Reading a nanobody interface with an Imm8 family immunity protein

A histidine on a beta strand lies in the middle of the site studied here, among hydrophobic side chains, acidic residues, loops and a short helix. The target is an Imm8 family immunity protein from Shewanella, possibly a single domain of it, and the binder is a nanobody of 113 residues. All structures and binding effects here are computed predictions, with no experiments behind them.

Target sequence: MRAELKNYFSPDFDIKTYWPENEKIFHFLLSLSIGPEGDETSNNFDVEIISFQSLECNSEDLVLGGNKIFLREYDIPLLISKIERYCNKCIGNSWDEIVNQLSRLGRFEYD

Starting nanobody: QVQLVESGGGLVQPGRSLRLSCAASGYDISSKQGAWYRQAPGKQRELVASIISSGSTIYADSVKGRFTISRDNGKNTVYLQMNSLKPEDTAVYYCNVGLGEYWGQGTQVTVSS

The two are predicted to dock like this:
Amino acid sequence: MRAELKNYFSPDFDIKTYWPENEKIFHFLLSLSIGPEGDETSNNFDVEIISFQSLECNSEDLVLGGNKIFLREYDIPLLISKIERYCNKCIGNSWDEIVNQLSRLGRFEYD
Amino acid sequence: QVQLVESGGGLVQPGRSLRLSCAASGYDISSKQGAWYRQAPGKQRELVASIISSGSTIYADSVKGRFTISRDNGKNTVYLQMNSLKPEDTAVYYCNVGLGEYWGQGTQVTVSS
């Protein structure tokens, strides 16, 4: 059994059609629909997307990195390609086993 | 038609507080991203604060601990509470939503004795 990215969206903006003017400062939630390859079912995983320059603005001495992706420049095709590659490496004997691997990427909807 | 109207700017003495409001119409900001930017004379526009759908926030280092971004979904409004104002906070403040898809016209904040 292998994970597959089925779809993605953002509750913050129209990620499919809008390209922000400032490609170096952005911060949004990415919602991922991920399920077993060859199956139409999925679960949602939420990932916070933060640009490096937005992170520099939020200059805490310590930032916990869980459920976050840091991206230098706004590039949705690149971001989605990297997420798809991560999903393709998530292999297990059950969906629960795969969800545990995916939880390193994003917050599972039932947690 | 989407409109963002900022209010609450003005002239204040250092150490005082202001609360900026950004009222949206034609766009539902409920549980969505909102942000405040500012532009001082001769400077580039800079991010001051943002809030996203999860409630996660980011603040510019220069305003952290003094400014608070929030929203009231019932009023379709994003706020910036500005405490302990300094002369270097003098700028035109702009709200935006949708990661810069829509911008207000700005409100002037002047911090001077």

Numbering runs sequentially along each chain and follows no antibody scheme. In the starting model, the binder's CDR2 covers that histidine, target H27, and its neighbours. CDR1 meets target D12, CDR3 lies against target F13, Y18 and F28, and the framework reaches target I25 and C57 to S59. Each trial alters the best design so far and is compared with it.

Q: Binder S50, in CDR2, hydrogen-bonds to target H27. What does S50->A do?

A: The predicted effect is strongly negative, and the model can no longer place the nanobody with confidence. Alanine lacks the serine hydroxyl, so the bond to the histidine is probably an important anchor.

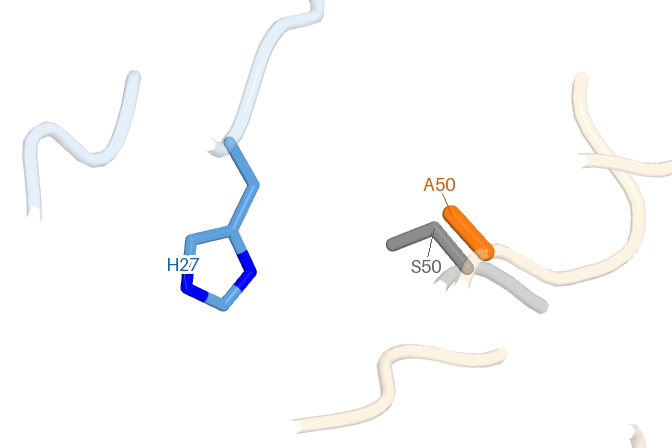
Binder S50->A beside target H27, with the old side chain in gray, the new one in orange and target residues in blue. In every panel, a dashed line is a polar contact in that particular model; some don't hold up in repeat predictions, and the text doesn't count them.

Q: Binder I58, in CDR2, rests against target H27, S54 and N58. How does I58->V fare?

A: It is predicted to be harmless, with no real gain, and is not kept. Valine still meets target H27 and S54 but falls short of N58, which suggests that this outer contact is dispensable.

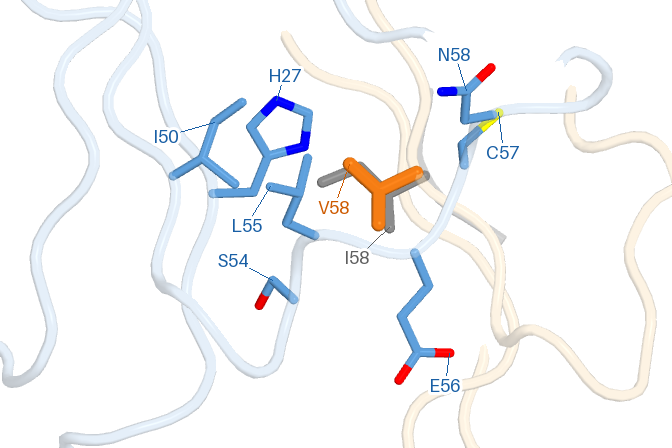
Binder I58->V with target H27, S54, N58 and their neighbours.

Q: Binder S31, in CDR1, only grazes target P11 and D12. What if S31->T is paired with I58->A, at the residue covering target H27, S54 and N58?

A: The pair ranks lower. T31 remains marginal, while A58 gives up the isoleucine's partners and touches target C57 instead. Alanine may be too small to cover the histidine, though the two substitutions are not tested separately.

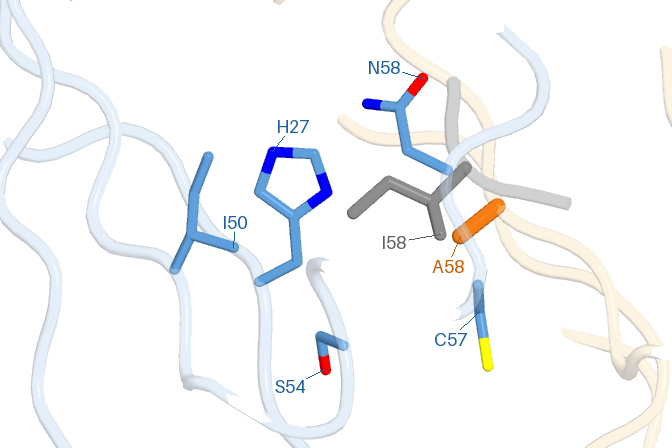
Binder I58->A with target H27, I50, S54, C57 and N58.

Q: Binder I52, in CDR2, nestles against target H27, F28, L29 and E48. What follows from I52->T?

A: This is predicted to impair binding severely, and no reliable complex emerges. Threonine is branched like isoleucine but smaller and polar, so it probably leaves a largely nonpolar patch poorly filled.

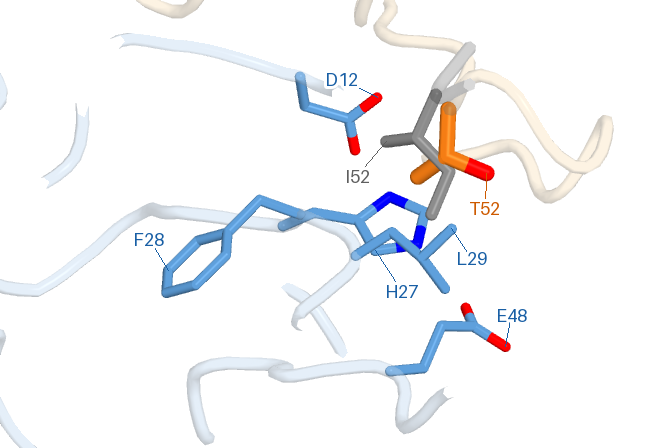
Binder I52->T with target D12, H27, F28, L29 and E48.

Q: Binder S50 bonds to target H27, and Y59, also in CDR2, brushes target C57 and N58. How do S50->T and Y59->F do together?

A: The predicted effect is positive, and both are carried forward. T50 keeps the hydrogen bond, F59 stays peripheral, and binder L99 now also reaches target P20. Threonine may hold its hydroxyl more steadily than serine, but neither substitution can be credited alone.

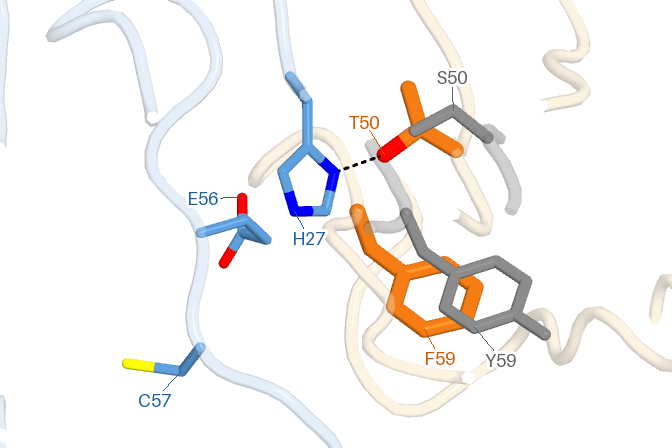
Binder S50->T and Y59->F with target H27, E56 and C57.

Q: Binder T50 now supplies the hydrogen bond to target H27. What about T50->D?

A: The variant ranks higher and becomes the best design so far, with D50 and F59. Aspartate keeps the bond and also presses against the histidine. A carboxylate is a good acceptor for an imidazole NH, especially if the ring carries some positive charge, which plausibly explains the gain.

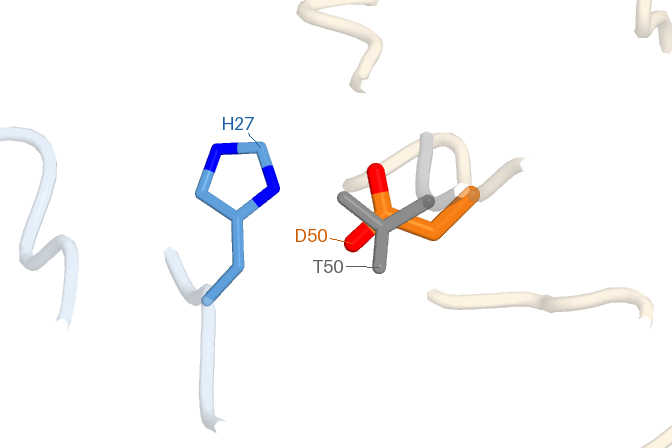
Binder T50->D beside target H27.

Q: Binder T57, in CDR2, makes only glancing contact with target H27. What is the effect of T57->I?

A: It is predicted to be harmful. I57 has no lasting contact with the target. Elsewhere, binder R45 gains a salt bridge to target E21, while binder L99 leaves target P20. These distant changes do not clearly explain the drop.

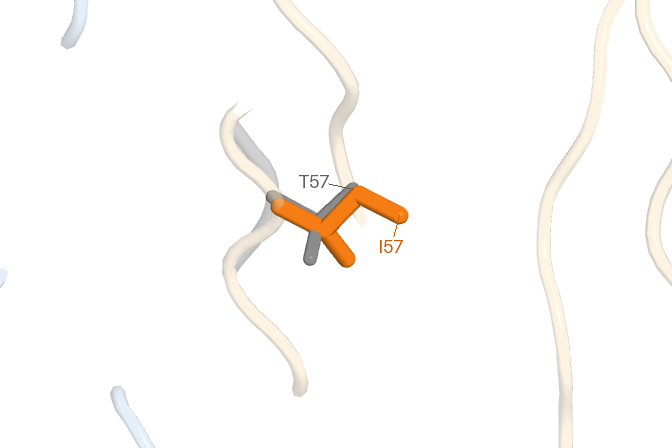
Binder T57->I, with no target residue near enough to be drawn.

Q: Binder G98, in CDR3, lies just within reach of target D12, F13 and Y18. What happens with G98->L?

A: The design ranks far lower. L98 meets target F13 and makes a backbone hydrogen bond to target Y18, but binder L99 loses target F28 and binder I58 loses target N58. The added side chain seems to push its neighbour out of place.

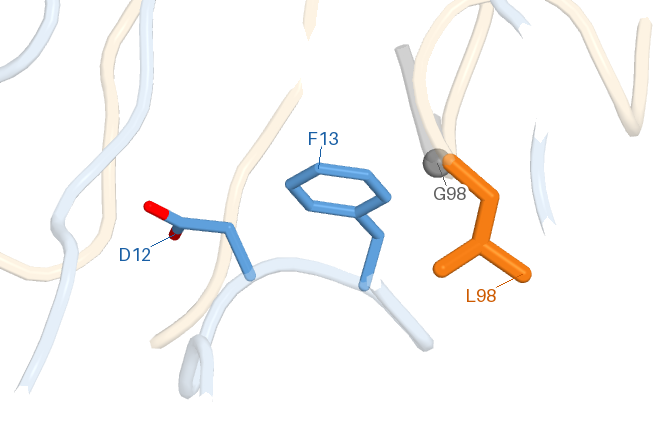
Binder G98->L with target D12 and F13.

Q: In CDR2, binder S53 touches target P11 and bonds to target D12 through both backbone and side chain, while binder S56 bonds to target E48. What comes of S53->P with S56->R?

A: The predicted effect is very negative, with the binder's placement left uncertain. Proline has neither a backbone NH nor a hydroxyl to offer target D12, and arginine may be too long for the spot beside target E48. Either could be responsible.

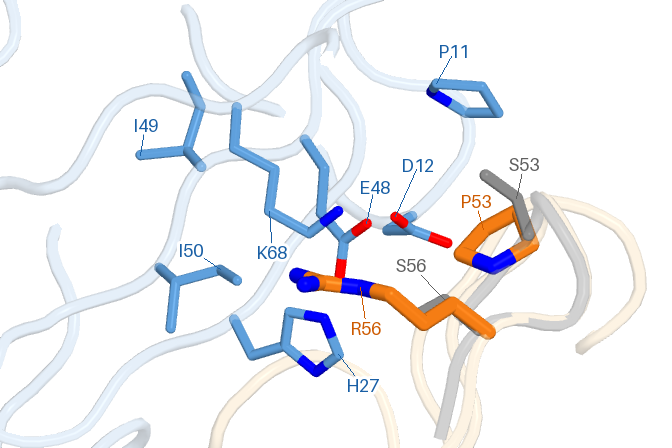
Binder S53->P and S56->R, overlaid on the earlier design's pose, with target P11, D12, E48 and nearby residues.

Q: Binder G34, in CDR1, has no regular partner on the target. How does G34->S compare?

A: The predicted effect is neutral, and glycine stays. S34 also sits clear of the target. A salt bridge appears between binder K64 and target D61 without lifting the design.

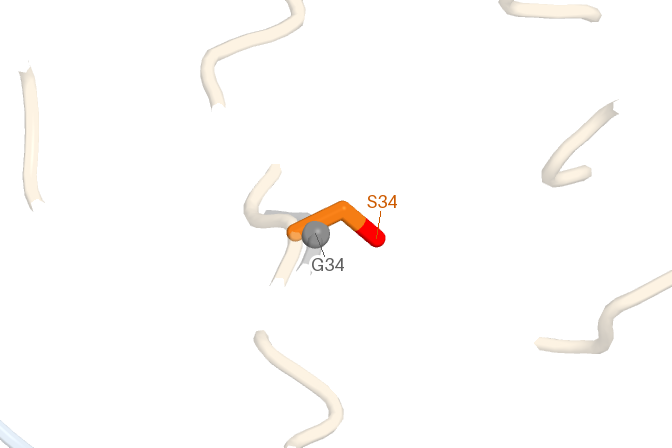
Binder G34->S, with no target residue in drawing range.

Q: Binder I52 lies on target H27, F28, L29 and E48. What does its isomer do, in I52->L?

A: Binding is predicted to be greatly impaired. Leucine trades target L29 for D12. Binder S54 also loses target L29, binder L99 loses target P20, and binder E101 loses its backbone bond to target Y18. Size and hydrophobicity are unchanged, so the position of the branch appears to matter.

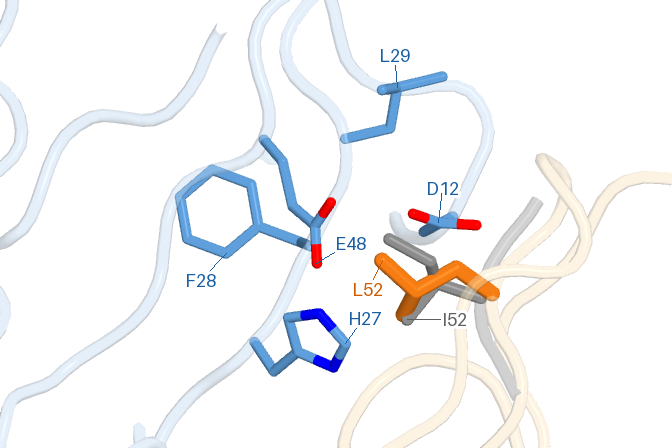
Binder I52->L with target D12, H27, F28, L29 and E48.

Q: Binder F59 skims target C57 and N58. What if F59->R accompanies I52->L on the patch around target F28?

A: This pair also ranks far lower. R59 hydrogen-bonds to target S59 and forms a salt bridge with target E60, yet L52 again misses target L29, and binder E101 leaves target Y18. New polar contacts at the rim apparently cannot offset a poor fit in the centre.

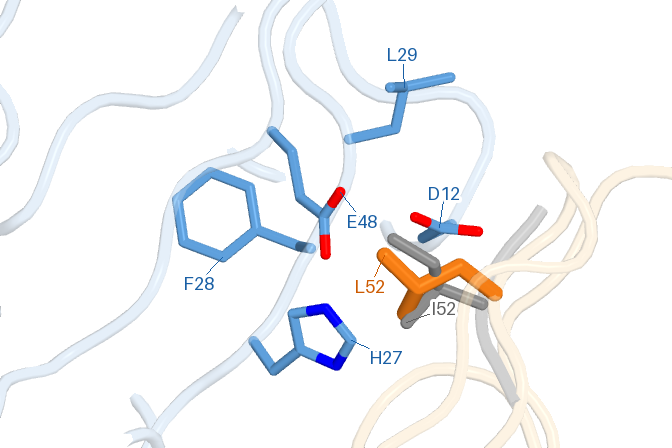
Binder I52->L with target D12, H27, F28, L29 and E48.

Q: Binder I52 covers the target strand from H27 to L29, and binder S56 bonds to target E48. How do I52->H and S56->K fare?

A: Together they are predicted to be very harmful, and the model settles on no dependable arrangement. Lysine could in principle pair with target E48, but histidine puts a polar ring on the nonpolar patch. Their separate effects are unknown.

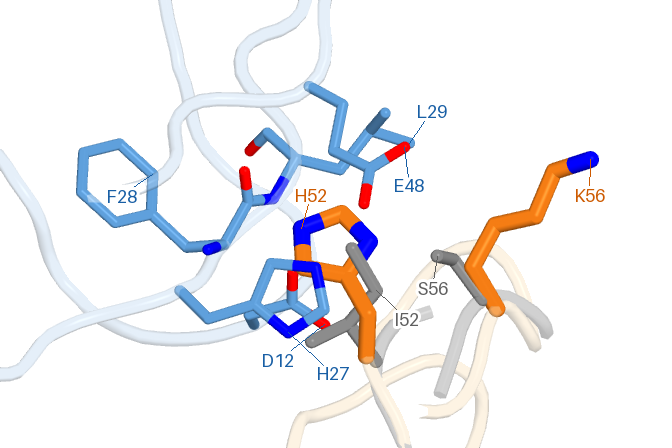
Binder I52->H and S56->K, superposed on the earlier design's pose, with target D12, H27, F28, L29 and E48.

Q: Binder G100, in CDR3, lightly touches target Y18. What does G100->N bring?

A: A large fall in rank. N100 adds no firm contact, binder L99 shifts from target P20 toward Y18, and binder E101 loses its backbone bond to that tyrosine. The loop may need glycine's flexibility or small size to lie properly here.

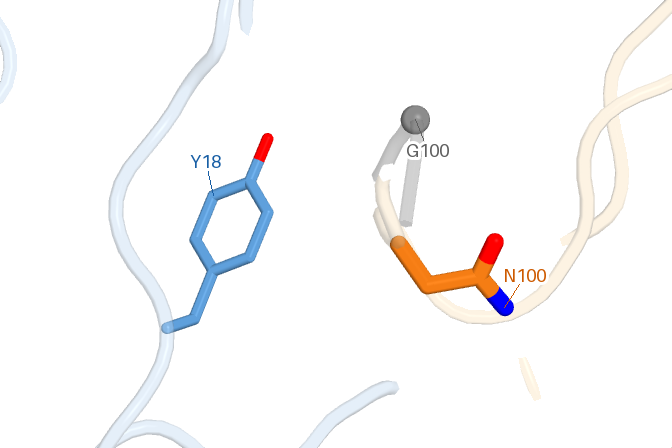
Binder G100->N beside target Y18.

Q: Binder Y27, in CDR1, grazes target D12, and binder G98 grazes target D12, F13 and Y18. What results from Y27->L with G98->W?

A: The predicted effect is heavily negative. L27 stays off the target, and W98 leans on target D12 and F13. Backbone bonds vanish between binder L99 and target Y18 and between binder D61 and target C57. As with leucine, bulk at position 98 may displace the binder, although Y27->L could contribute.

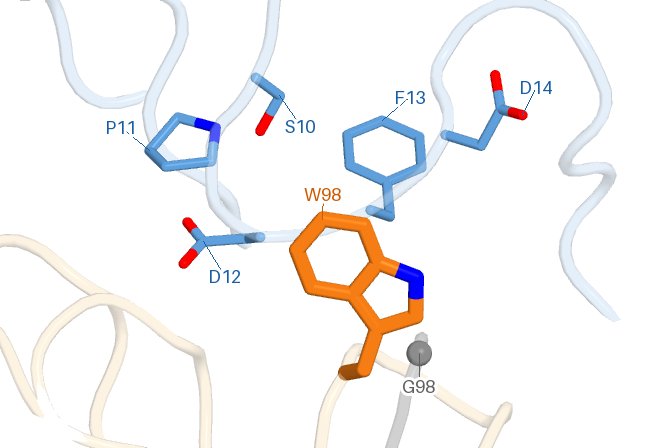
Binder G98->W with target S10, P11, D12, F13 and D14.

Q: Binder I58 contacts target H27, S54 and N58, while L99, in CDR3, sits among target F13, P20 and F28 and bonds to Y18 through its backbone. What do I58->F and L99->F do?

A: They are predicted to impair binding markedly. F58 keeps target H27 and S54, but F99 leaves target P20 and F28 for D12, F13, Y18 and H27. Binder I52 also loses target L29 and E48. One or both rings are probably too large for the original fit.

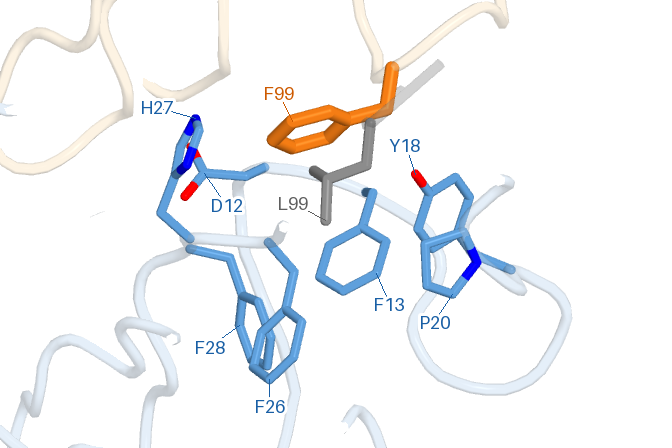
Binder L99->F with target F13, Y18, P20, F28 and surrounding residues.

Q: Acidic target E48 is one of binder I52's partners, along with H27, F28 and L29. What is predicted for I52->R?

A: A strongly negative effect, with no trustworthy docking of the nanobody. Any attraction to the glutamate is probably outweighed by forcing a long, charged side chain into a snug hydrophobic space.

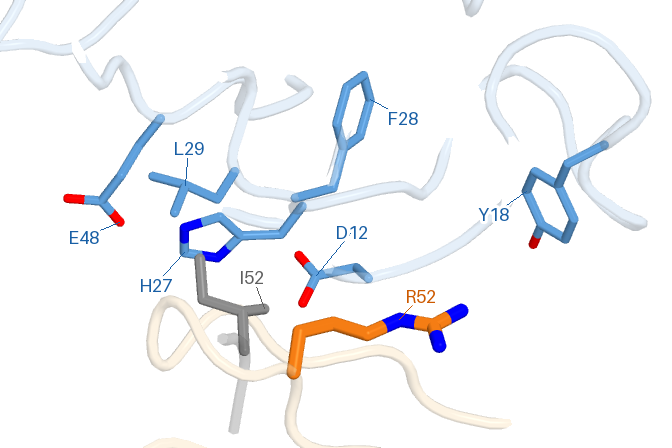
Binder I52->R with target D12, Y18, H27, F28, L29 and E48.

Q: How does an aromatic ring, in I52->Y, compare with isoleucine against target H27, F28, L29 and E48?

A: It ranks much lower, and the binder shifts on the target. Y52 contacts target D12, F26, H27 and F28 and bonds to the H27 backbone, but binder D50 loses its hold on the histidine. The ring seems to find room only by disturbing the neighbouring anchor.

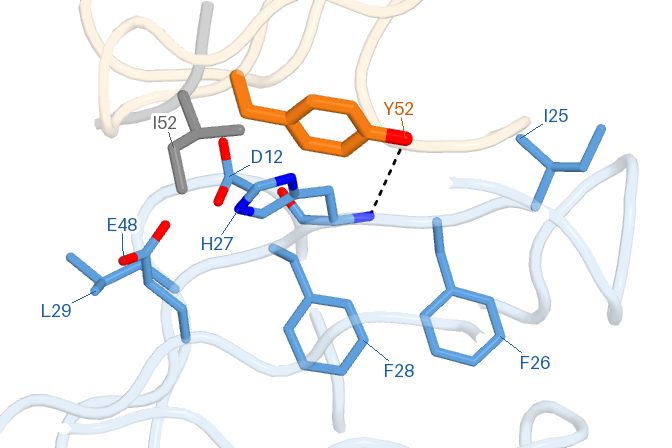
Binder I52->Y with target D12, F26, H27, F28 and their neighbours.

Q: Binder S53 touches target P11 and hydrogen-bonds to target D12 by backbone and hydroxyl. What happens with S53->K?

A: It is predicted to be highly harmful. K53 keeps the backbone bond and lies against target P11 and L29, but the side-chain bond to D12 disappears and no salt bridge replaces it. A short hydroxyl seems to suit this aspartate better than a long positive side chain.

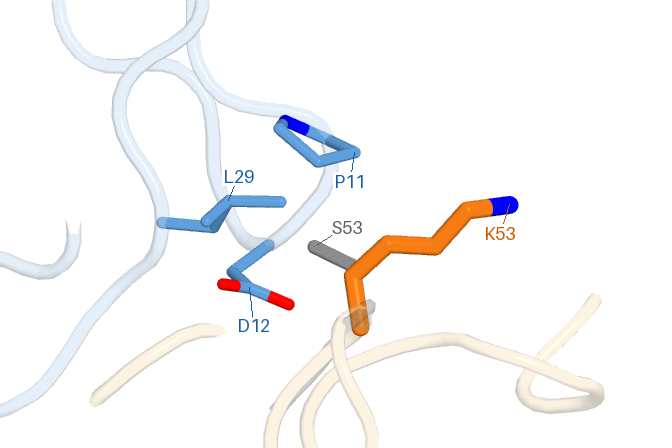
Binder S53->K with target P11, D12 and L29.

The best design overall comes from the T50->D trial and differs from the start by S50->D and Y59->F. It ranks far higher than the starting nanobody, and its interface is predicted with confidence.

Final nanobody: QVQLVESGGGLVQPGRSLRLSCAASGYDISSKQGAWYRQAPGKQRELVADIISSGSTIFADSVKGRFTISRDNGKNTVYLQMNSLKPEDTAVYYCNVGLGEYWGQGTQVTVSS

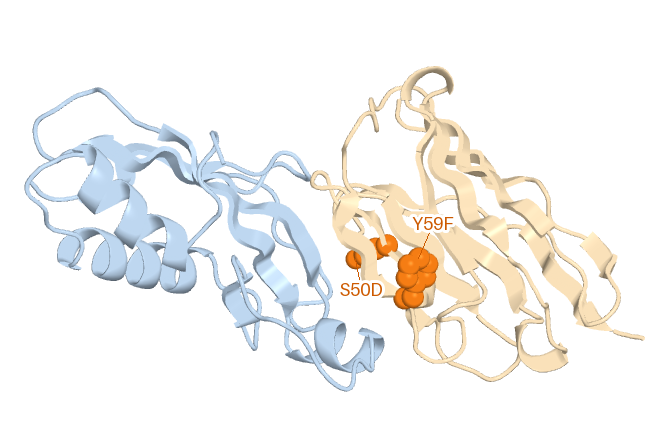
The whole final complex, with the target in pale blue, the binder in pale orange and the side chains that differ from the start as orange spheres.

The predictions favor a binder built around target H27. Binder position 50 needs a hydrogen-bonding partner for it, with aspartate the best of those tried. Position 52 needs isoleucine against target H27, F28, L29 and E48, since smaller, larger, charged and even isomeric replacements all rank far lower. Position 58 suits a medium branched side chain, isoleucine or valine.

Around this centre, the models favor serine at binder position 53 for target D12, supported by binder Q33. They also keep serine at binder position 56 for target E48 and leucine at 99 for target F13, P20 and F28, though those are only changed in pairs. Glycines at binder positions 98 and 100 appear to let CDR3 keep its fit and its backbone bonds to target Y18. The predictions argue against bulk in that loop, long positive residues in CDR2 placed near the target's acids, and trading central fit for extra contacts at the rim.